The target is a ribosomal subunit interface protein from Bacteroides.

Target sequence: MMEVGIHSINFEAREHLVNFVQEGVDKLERFYENIQKAEVFLKLKADPALNKEVGIRIHVPGTELYASKTCETFEEATDEVLEALIRQLKKYKARQVS

Starting minibinder: SEKEKEEIQKEIKPLITNAKELFEGDDFDFKPTEEFKKEAAKFFNIAFKKYEKYKSYMSKEQLEEFEYAKKLVKEYLKENQ

Computed backbone of the complex, before any changes:
């Protein structure tokens, strides 16, 4: 079972956002069942334009995988980061099999 | 100028949206800290001044939102120096 930690910087994340992020991260186990830990970093930036940054670090056997993105919403950034991590997980799995 | 107008719109839209999100009230999925709001308000104020000269590129509705959002930031700064 993957341990998930969600951290916010410069703001307090409310239930809907926390649940959205948690549900998204939980789906990573569908792509690789041996994820040990996921650490999510939600950061509100002072930039008036693009100011919602999401970074996600996942711990897999032997290494860590990381992606981050800044978007107009935390939800969009979360989805983008998860897509990037899924691509990294596929490469990680391919290297382990061969 | 049509390309310039589109480029300016891409910068103005998030300025308005983010200012309302941070300074209008707490009805969103997150609550910015007051420490963050004090720092951010200074950056927003500068940004609104920068785009004042592009009001002719705004629709009537967008201009109304621009002025509203600018007022939110100025009132915050006035009360939270």
């Amino acid at each position: 079972m993957m341990e998930v930690g969600i951290h916010s910087i410069n703001f307090e994340a409310r239930e809907h956002l926390v649940n959205f992020v948690q549900e998204g991260v939980d789906k990573l186990e569908r792509f690789y069942e041996n994820i040990q830990k996921a650490e999510v970093f939600l950061k509100l930036k002072a930039d008036p334009a693009l100011n919602k940054e999401v970074g996600i670090r996942i711990h897999v056997p032997g290494t860590e995988l990381y992606a981050s993105k800044t978007c107009e919403t935390f939800e969009e950034a979360t989805d983008e980061v998860l897509e990037a991590l899924i691509r990294q997980l596929k490469k990680y799995k391919a290297r382990q099999v061969s | 100028s049509e390309k310039e107008k589109e480029e300016i719109q891409k910068e103005i839209k998030p300025l308005i949206t983010n200012a309302k999100e941070l300074f209008e009230g707490d009805d969103f999925d997150f609550k910015p800290t007051e420490e963050f709001k004090k720092e951010a308000a200074k950056f927003f104020n500068i940004a609104f001044k920068k785009y004042e000269k592009y009001k002719s590129y705004m629709s009537k509705e967008q201009l109304e939102e621009f002025e509203y959002a600018k007022k939110l930031v100025k009132e915050y700064l006035k009360e939270n120096q």

The structures and binding outcomes here are all predictions, with no affinity measurements behind them.

## Trial 1

Q: What follows from F28Y in a binder loop and F36M in helix 2?

A: Predicted binding is unchanged, so the starting design remains the template, the best design so far. Phe28 grazes target Arg14, whereas Tyr28 rests on target His16. Met36 keeps target Asn10 and Leu44 but loses Lys45 and Ala46. New contacts, including binder Glu39 against target Ala46, may compensate.

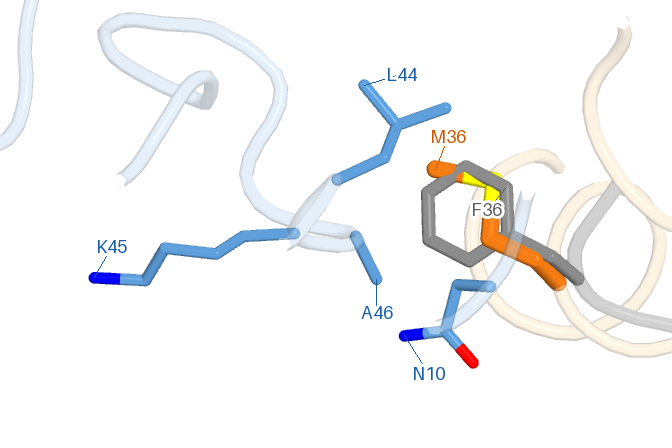
F36M beside target Asn10, Leu44, Lys45 and Ala46, with the old side chain gray, the new one orange and target residues blue. The close-ups each come from a single predicted structure, whose polar contacts are dashed; the text follows the consensus of the predictions, so the two can differ.

## Trial 2

Q: How do P14E in helix 1 and F30Y in the binder's strand fare?

A: Computed binding goes down, and both are dropped. Pro14 touches target Ala49; Glu14 loses that contact and approaches target Glu72, probably causing repulsion. Tyr30 retains the phenylalanine's contacts with target Phe11, Leu44, Lys52 and Phe74, though its hydroxyl may suit this largely nonpolar patch poorly.

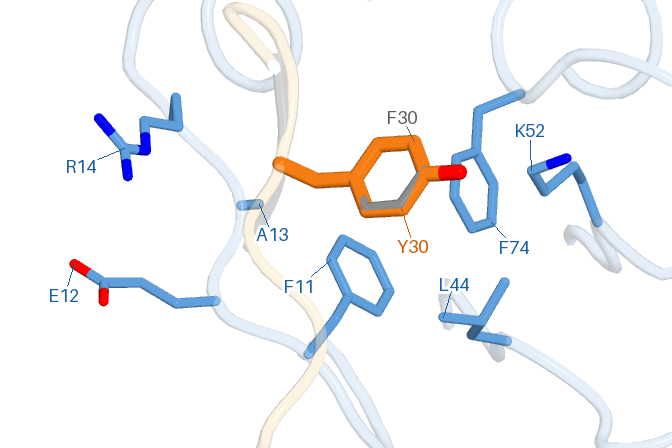
F30Y among target Phe11, Leu44, Lys52 and Phe74.

## Trial 3

Q: What about D27S in the loop and K31V in the strand?

A: Predicted affinity increases, and both enter the template. Asp27 has no stable partner, while Ser27 makes a backbone hydrogen bond with target Arg14. Val31 preserves the backbone pairing with target Glu12 and removes a positive charge near Arg14. The new bond, the relieved repulsion or both could be responsible.

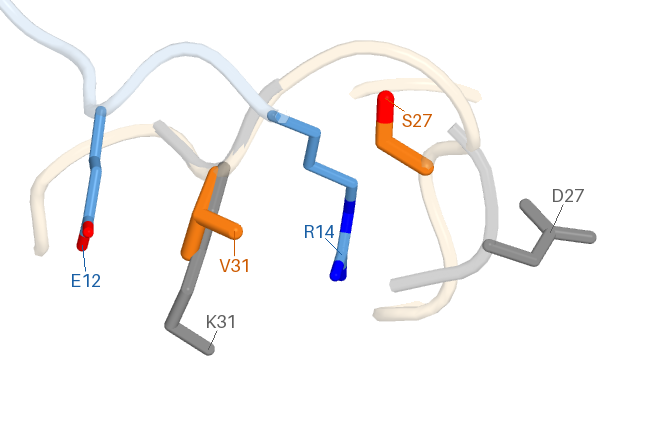
K31V and D27S with target Glu12 and Arg14.

## Trial 4

Q: What do I12V in helix 1 and F43H in helix 2 do?

A: The pair is predicted to improve binding and is kept. Phe43 contacts target Ala46, while His43 also reaches Pro48. Neither residue at binder position 12 engages the target steadily, making histidine the likelier contributor, though it is not tested alone.

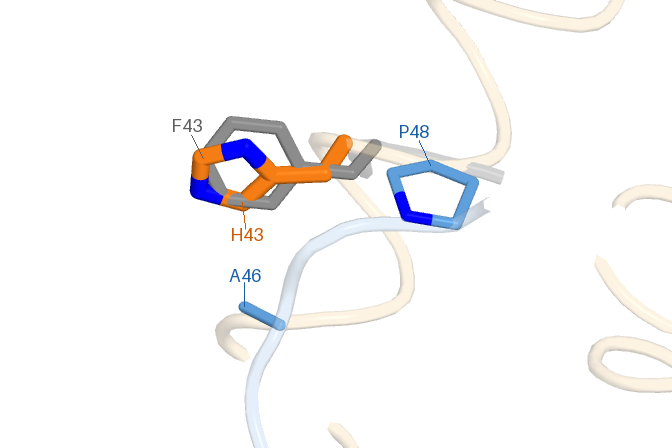
F43H beside target Ala46 and Pro48.

## Trial 5

Q: What happens with E21Q in helix 1 and A40K in helix 2?

A: Predicted binding is greatly reduced, and the template stands. In the template, Glu21 forms a salt bridge with target Lys52, and Ala40 sits against target Ala46. The variant cannot be placed reliably, so its contacts are unknown. Losing the charge pair and crowding a long lysine into alanine's space are both plausible causes.

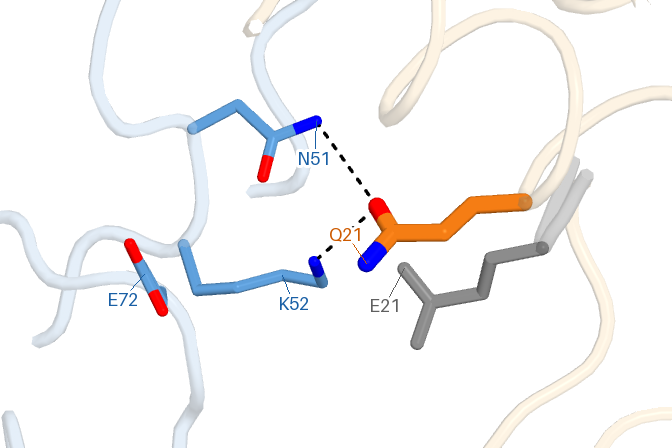
E21Q with target Asn51, Lys52 and Glu72.

## Trial 6

Q: How does the design respond to E11H in helix 1 and F30H in the strand?

A: Predicted affinity decreases, so neither is kept. Binder position 11 has no lasting target contact before or after. His30 still meets target Phe11 and Phe74 but loses Leu44 and Lys52, suggesting that a smaller, more polar ring covers this patch less well.

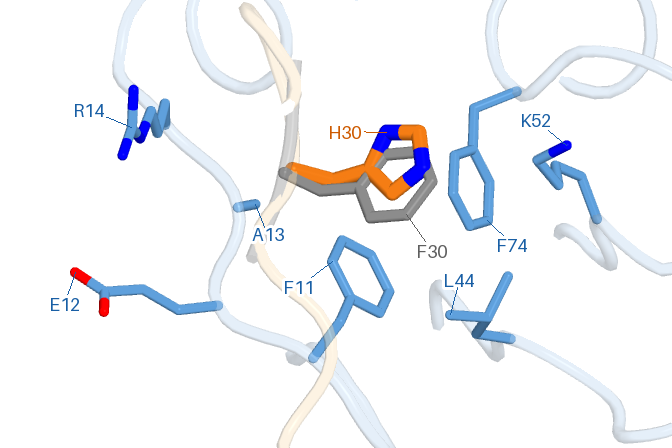
F30H among target Phe11, Leu44, Lys52 and Phe74.

## Trial 7

Q: What comes of F36L in helix 2 and E79K in helix 3?

A: Computed binding goes up, and the template takes both. Leu36 retains target Asn10, Leu44, Lys45 and Ala46, and binder Glu39 now touches Ala46. The smaller leucine may let the helix settle closer. Binder position 79 stays off the interface, although its charge reversal could act indirectly.

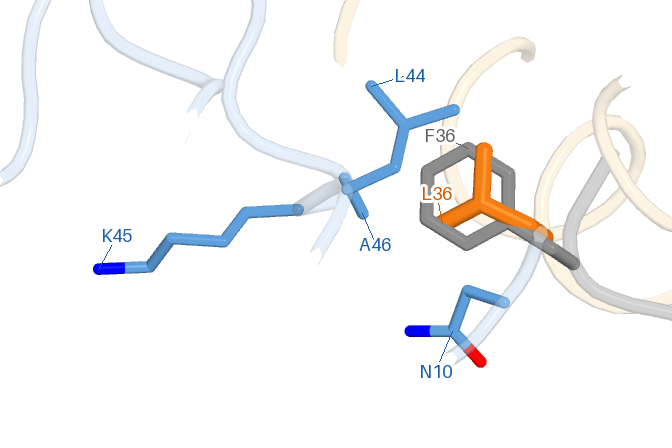
F36L with target Asn10, Leu44, Lys45 and Ala46.

## Trial 8

Q: What is the effect of S27A in the loop and L36I in helix 2?

A: Predicted binding is essentially unchanged, and the template stays. Ala27 loses the hydrogen bond and only brushes target Arg14, while Ile36 meets the same target residues as leucine. That bond appears dispensable in this combination.

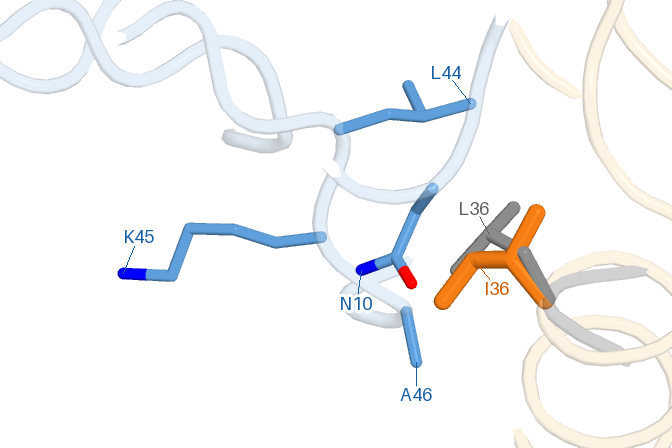
L36I with target Asn10, Leu44, Lys45 and Ala46.

## Trial 9

Q: How do L36F and F44L, both in helix 2, fare?

A: They are predicted to impair binding and are discarded. Phe36 keeps leucine's partners, and Leu44 still meets target Pro48. However, binder Ala40 loses target Ala46 and binder His43 loses Pro48, although binder Leu15 gains it. The bulkier Phe36 may shift the helix, consistent with trial 7.

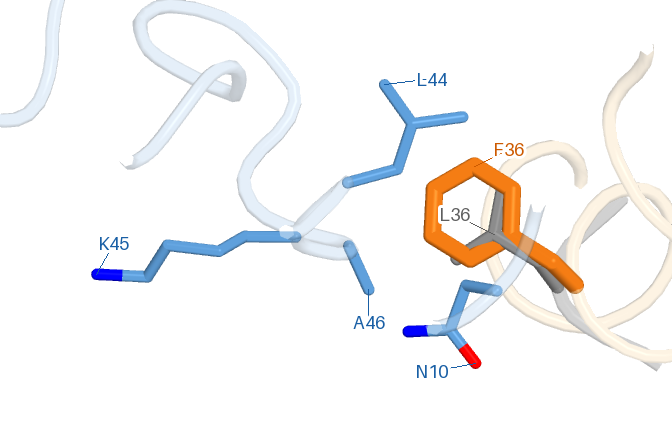
L36F with target Asn10, Leu44, Lys45 and Ala46.

## Trial 10

Q: What about L15V in helix 1 and F30L in the strand?

A: Predicted binding is improved, and both are carried forward. Val15 settles against target Pro48, which Leu15 only skims. Leu30 holds the hydrophobic target residues Phe11, Leu44 and Phe74 but gives up Lys52, and binder Pro32 loses target Leu44. A closer fit at Pro48 may outweigh these losses.

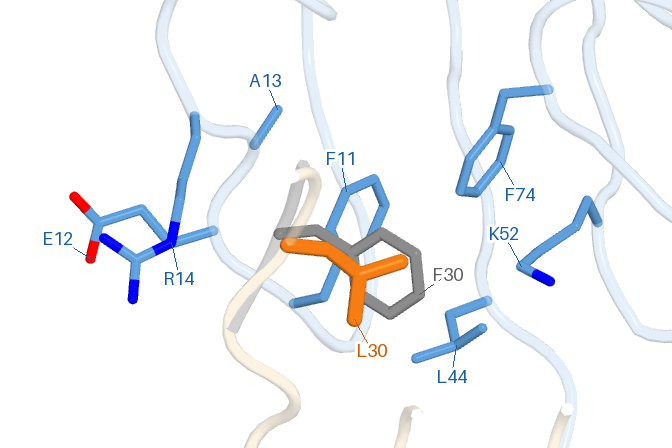
F30L among target Phe11, Leu44, Lys52 and Phe74.

## Trial 11

Q: What follows from F28E in the loop and L30F in the strand?

A: Computed binding holds about level, and neither is adopted. Phe28 lies against target His16, whereas Glu28 only grazes His16 and Arg14. Phe30 regains target Lys52, and binder Pro32 regains target Leu44. These effects may cancel, or each may be small.

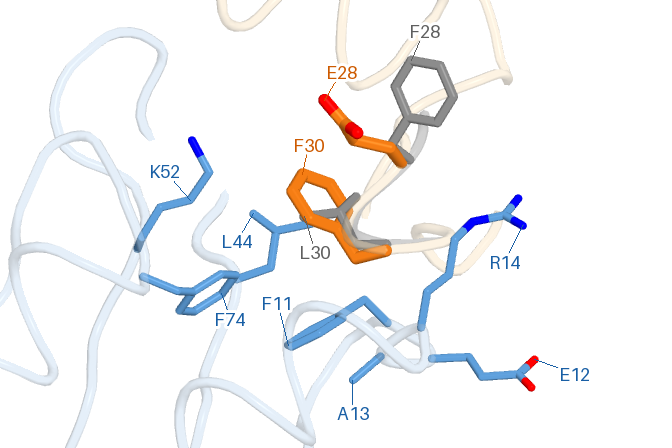
L30F and F28E with target Phe11, Arg14, Leu44, Lys52 and Phe74.

## Trial 12

Q: What do N18V in helix 1 and L30D in the strand do?

A: Predicted affinity decreases, and the template is retained. Asn18 hydrogen bonds to target Lys52 and the backbone of Pro48 and Ala49; Val18 merely leans on target Pro48 and Asn51. Asp30 keeps target Phe11 but abandons Leu44 and Phe74, bonding instead to the backbone of Arg14. Binder Ser27 and Asp29 lose their own bonds to that arginine. Lost hydrogen bonds and a charge beside the hydrophobic patch could both be costly.

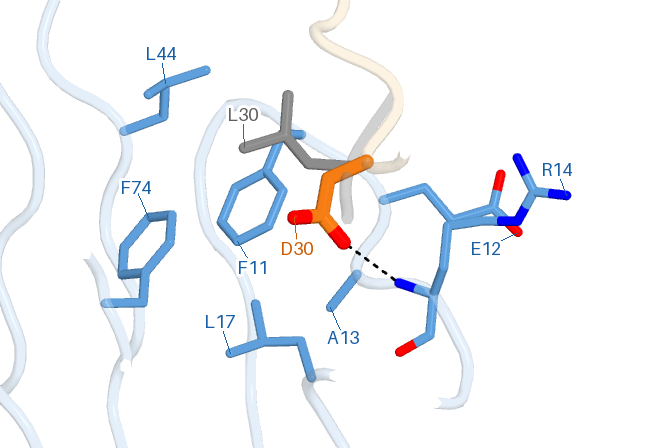
L30D among target Phe11, Arg14, Leu44 and Phe74.

## Trial 13

Q: What happens when K13R in helix 1 accompanies L30F in the strand?

A: Predicted binding is unchanged, as is the template. Lys13 has no regular partner, while Arg13 forms a salt bridge with target Glu72. Phe30 again reaches target Lys52, and binder Pro32 meets target Leu44. Together with trial 11, this suggests that leucine and phenylalanine serve similarly here.

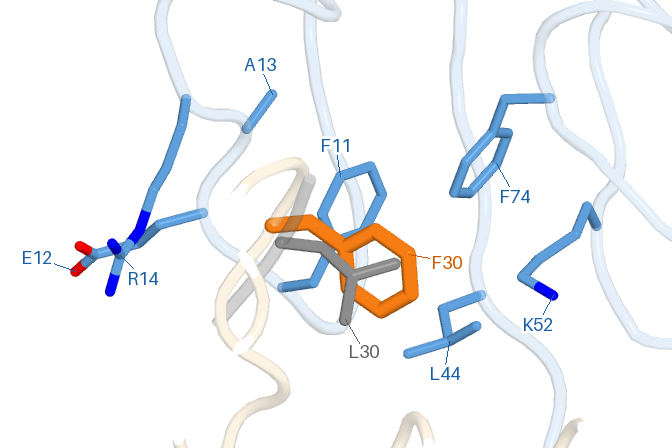
L30F among target Phe11, Leu44, Lys52 and Phe74.

## Trial 14

Q: And when K13R is paired with E61K in helix 3?

A: Computed binding stays about the same, so neither is kept. Arg13 again pairs with target Glu72, while binder position 61 remains off the interface. The salt bridge may only repay the cost of taking its charges away from water.

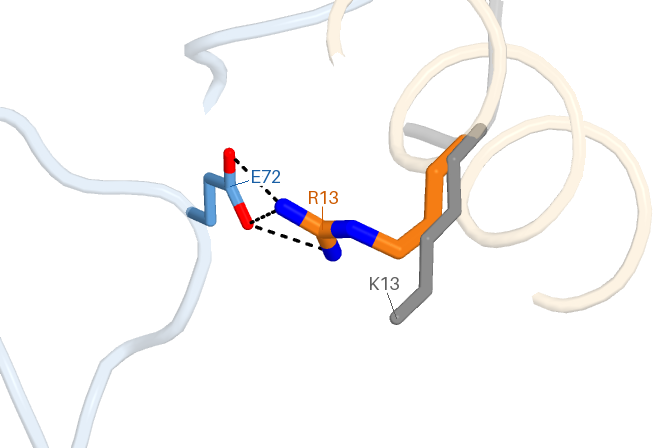
K13R beside target Glu72.

## Trial 15

Q: What comes of D29Q in the loop and F44V in helix 2?

A: Predicted affinity is similar, and the template stands. Gln29 keeps the backbone bond with target Arg14, replaces a like-charge encounter with target Glu75 by a hydrogen bond, and touches target Leu17. Losing the bond to target His16 may offset this. Val44, like phenylalanine, contacts target Pro48.

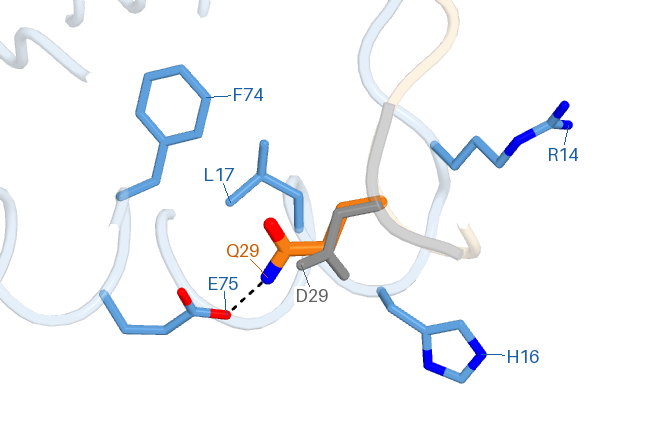
D29Q with target Arg14, His16, Leu17 and Glu75.

## Trial 16

Q: What is the effect of E39A and F44L in helix 2?

A: Predicted binding is unchanged, and both are set aside. Ala39 has less contact with target Ala46, but binder His43 gains a hydrogen bond to that residue's backbone. Leu44 maintains contact with target Pro48. Its tolerance here points toward L36F as the likelier cause in trial 9.

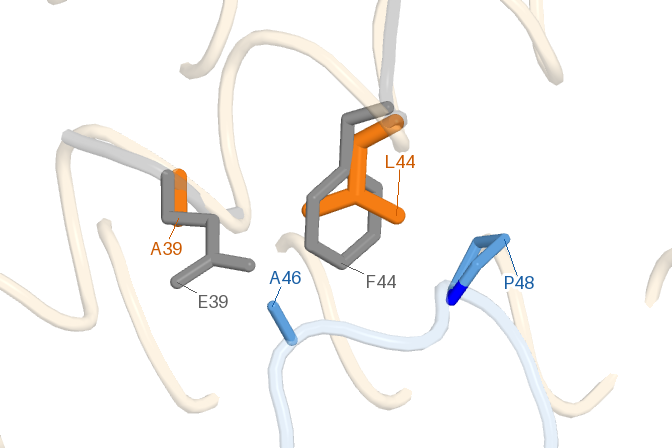
F44L and E39A beside target Ala46 and Pro48.

## Trial 17

Q: How do E21Y in helix 1 and L36D in helix 2 fare?

A: Computed binding goes down sharply, and both are rejected. No dependable model of the complex emerges, so the new contacts are unknown. Tyrosine cannot reproduce the salt bridge with target Lys52, and aspartate puts a charge where leucine covers target Leu44. Either could disrupt the interface.

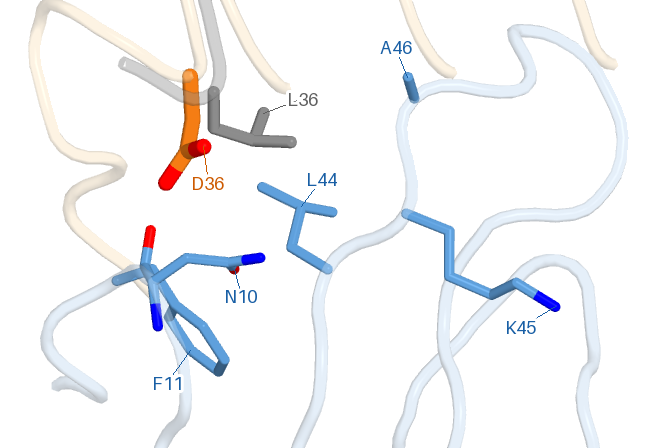
L36D with target Asn10, Leu44, Lys45 and Ala46.

## The resulting design

The best design is the template from trial 10, carrying I12V, L15V, D27S, F30L, K31V, F36L, F43H and E79K. Its predicted binding is greatly improved over the start, and its interface is modelled with confidence.

Final sequence: SEKEKEEIQKEVKPVITNAKELFEGDSFDLVPTEELKKEAAKHFNIAFKKYEKYKSYMSKEQLEEFEYAKKLVKEYLKKNQ

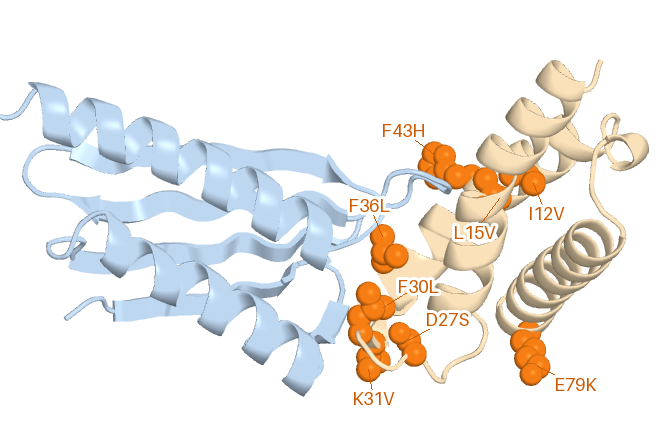
The final complex, with the target pale blue, the binder pale orange and side chains that differ from the start as orange spheres.

## What the predictions favor

The favored binder pairs its backbone at positions 29, 31 and 33 with target Arg14, Glu12 and Asn10. Because changes come in pairs, side-chain preferences are inferences. Binder position 30 suits leucine or phenylalanine against target Phe11, Leu44 and Phe74, and position 36 suits leucine or isoleucine. Around target Ala46 and Pro48, the predictions favor binder Val15, a small Ala40 and His43, while position 44 accepts several hydrophobic sizes. Binder Asn18 and Glu21 appear worth keeping for their hydrogen bonds and salt bridge.

The predictions argue against polar or charged residues at binder position 30, aspartate or phenylalanine at 36, and like charges at 14 and 31, near target Glu72 and Arg14. An added salt bridge from binder position 13 brings no clear predicted gain.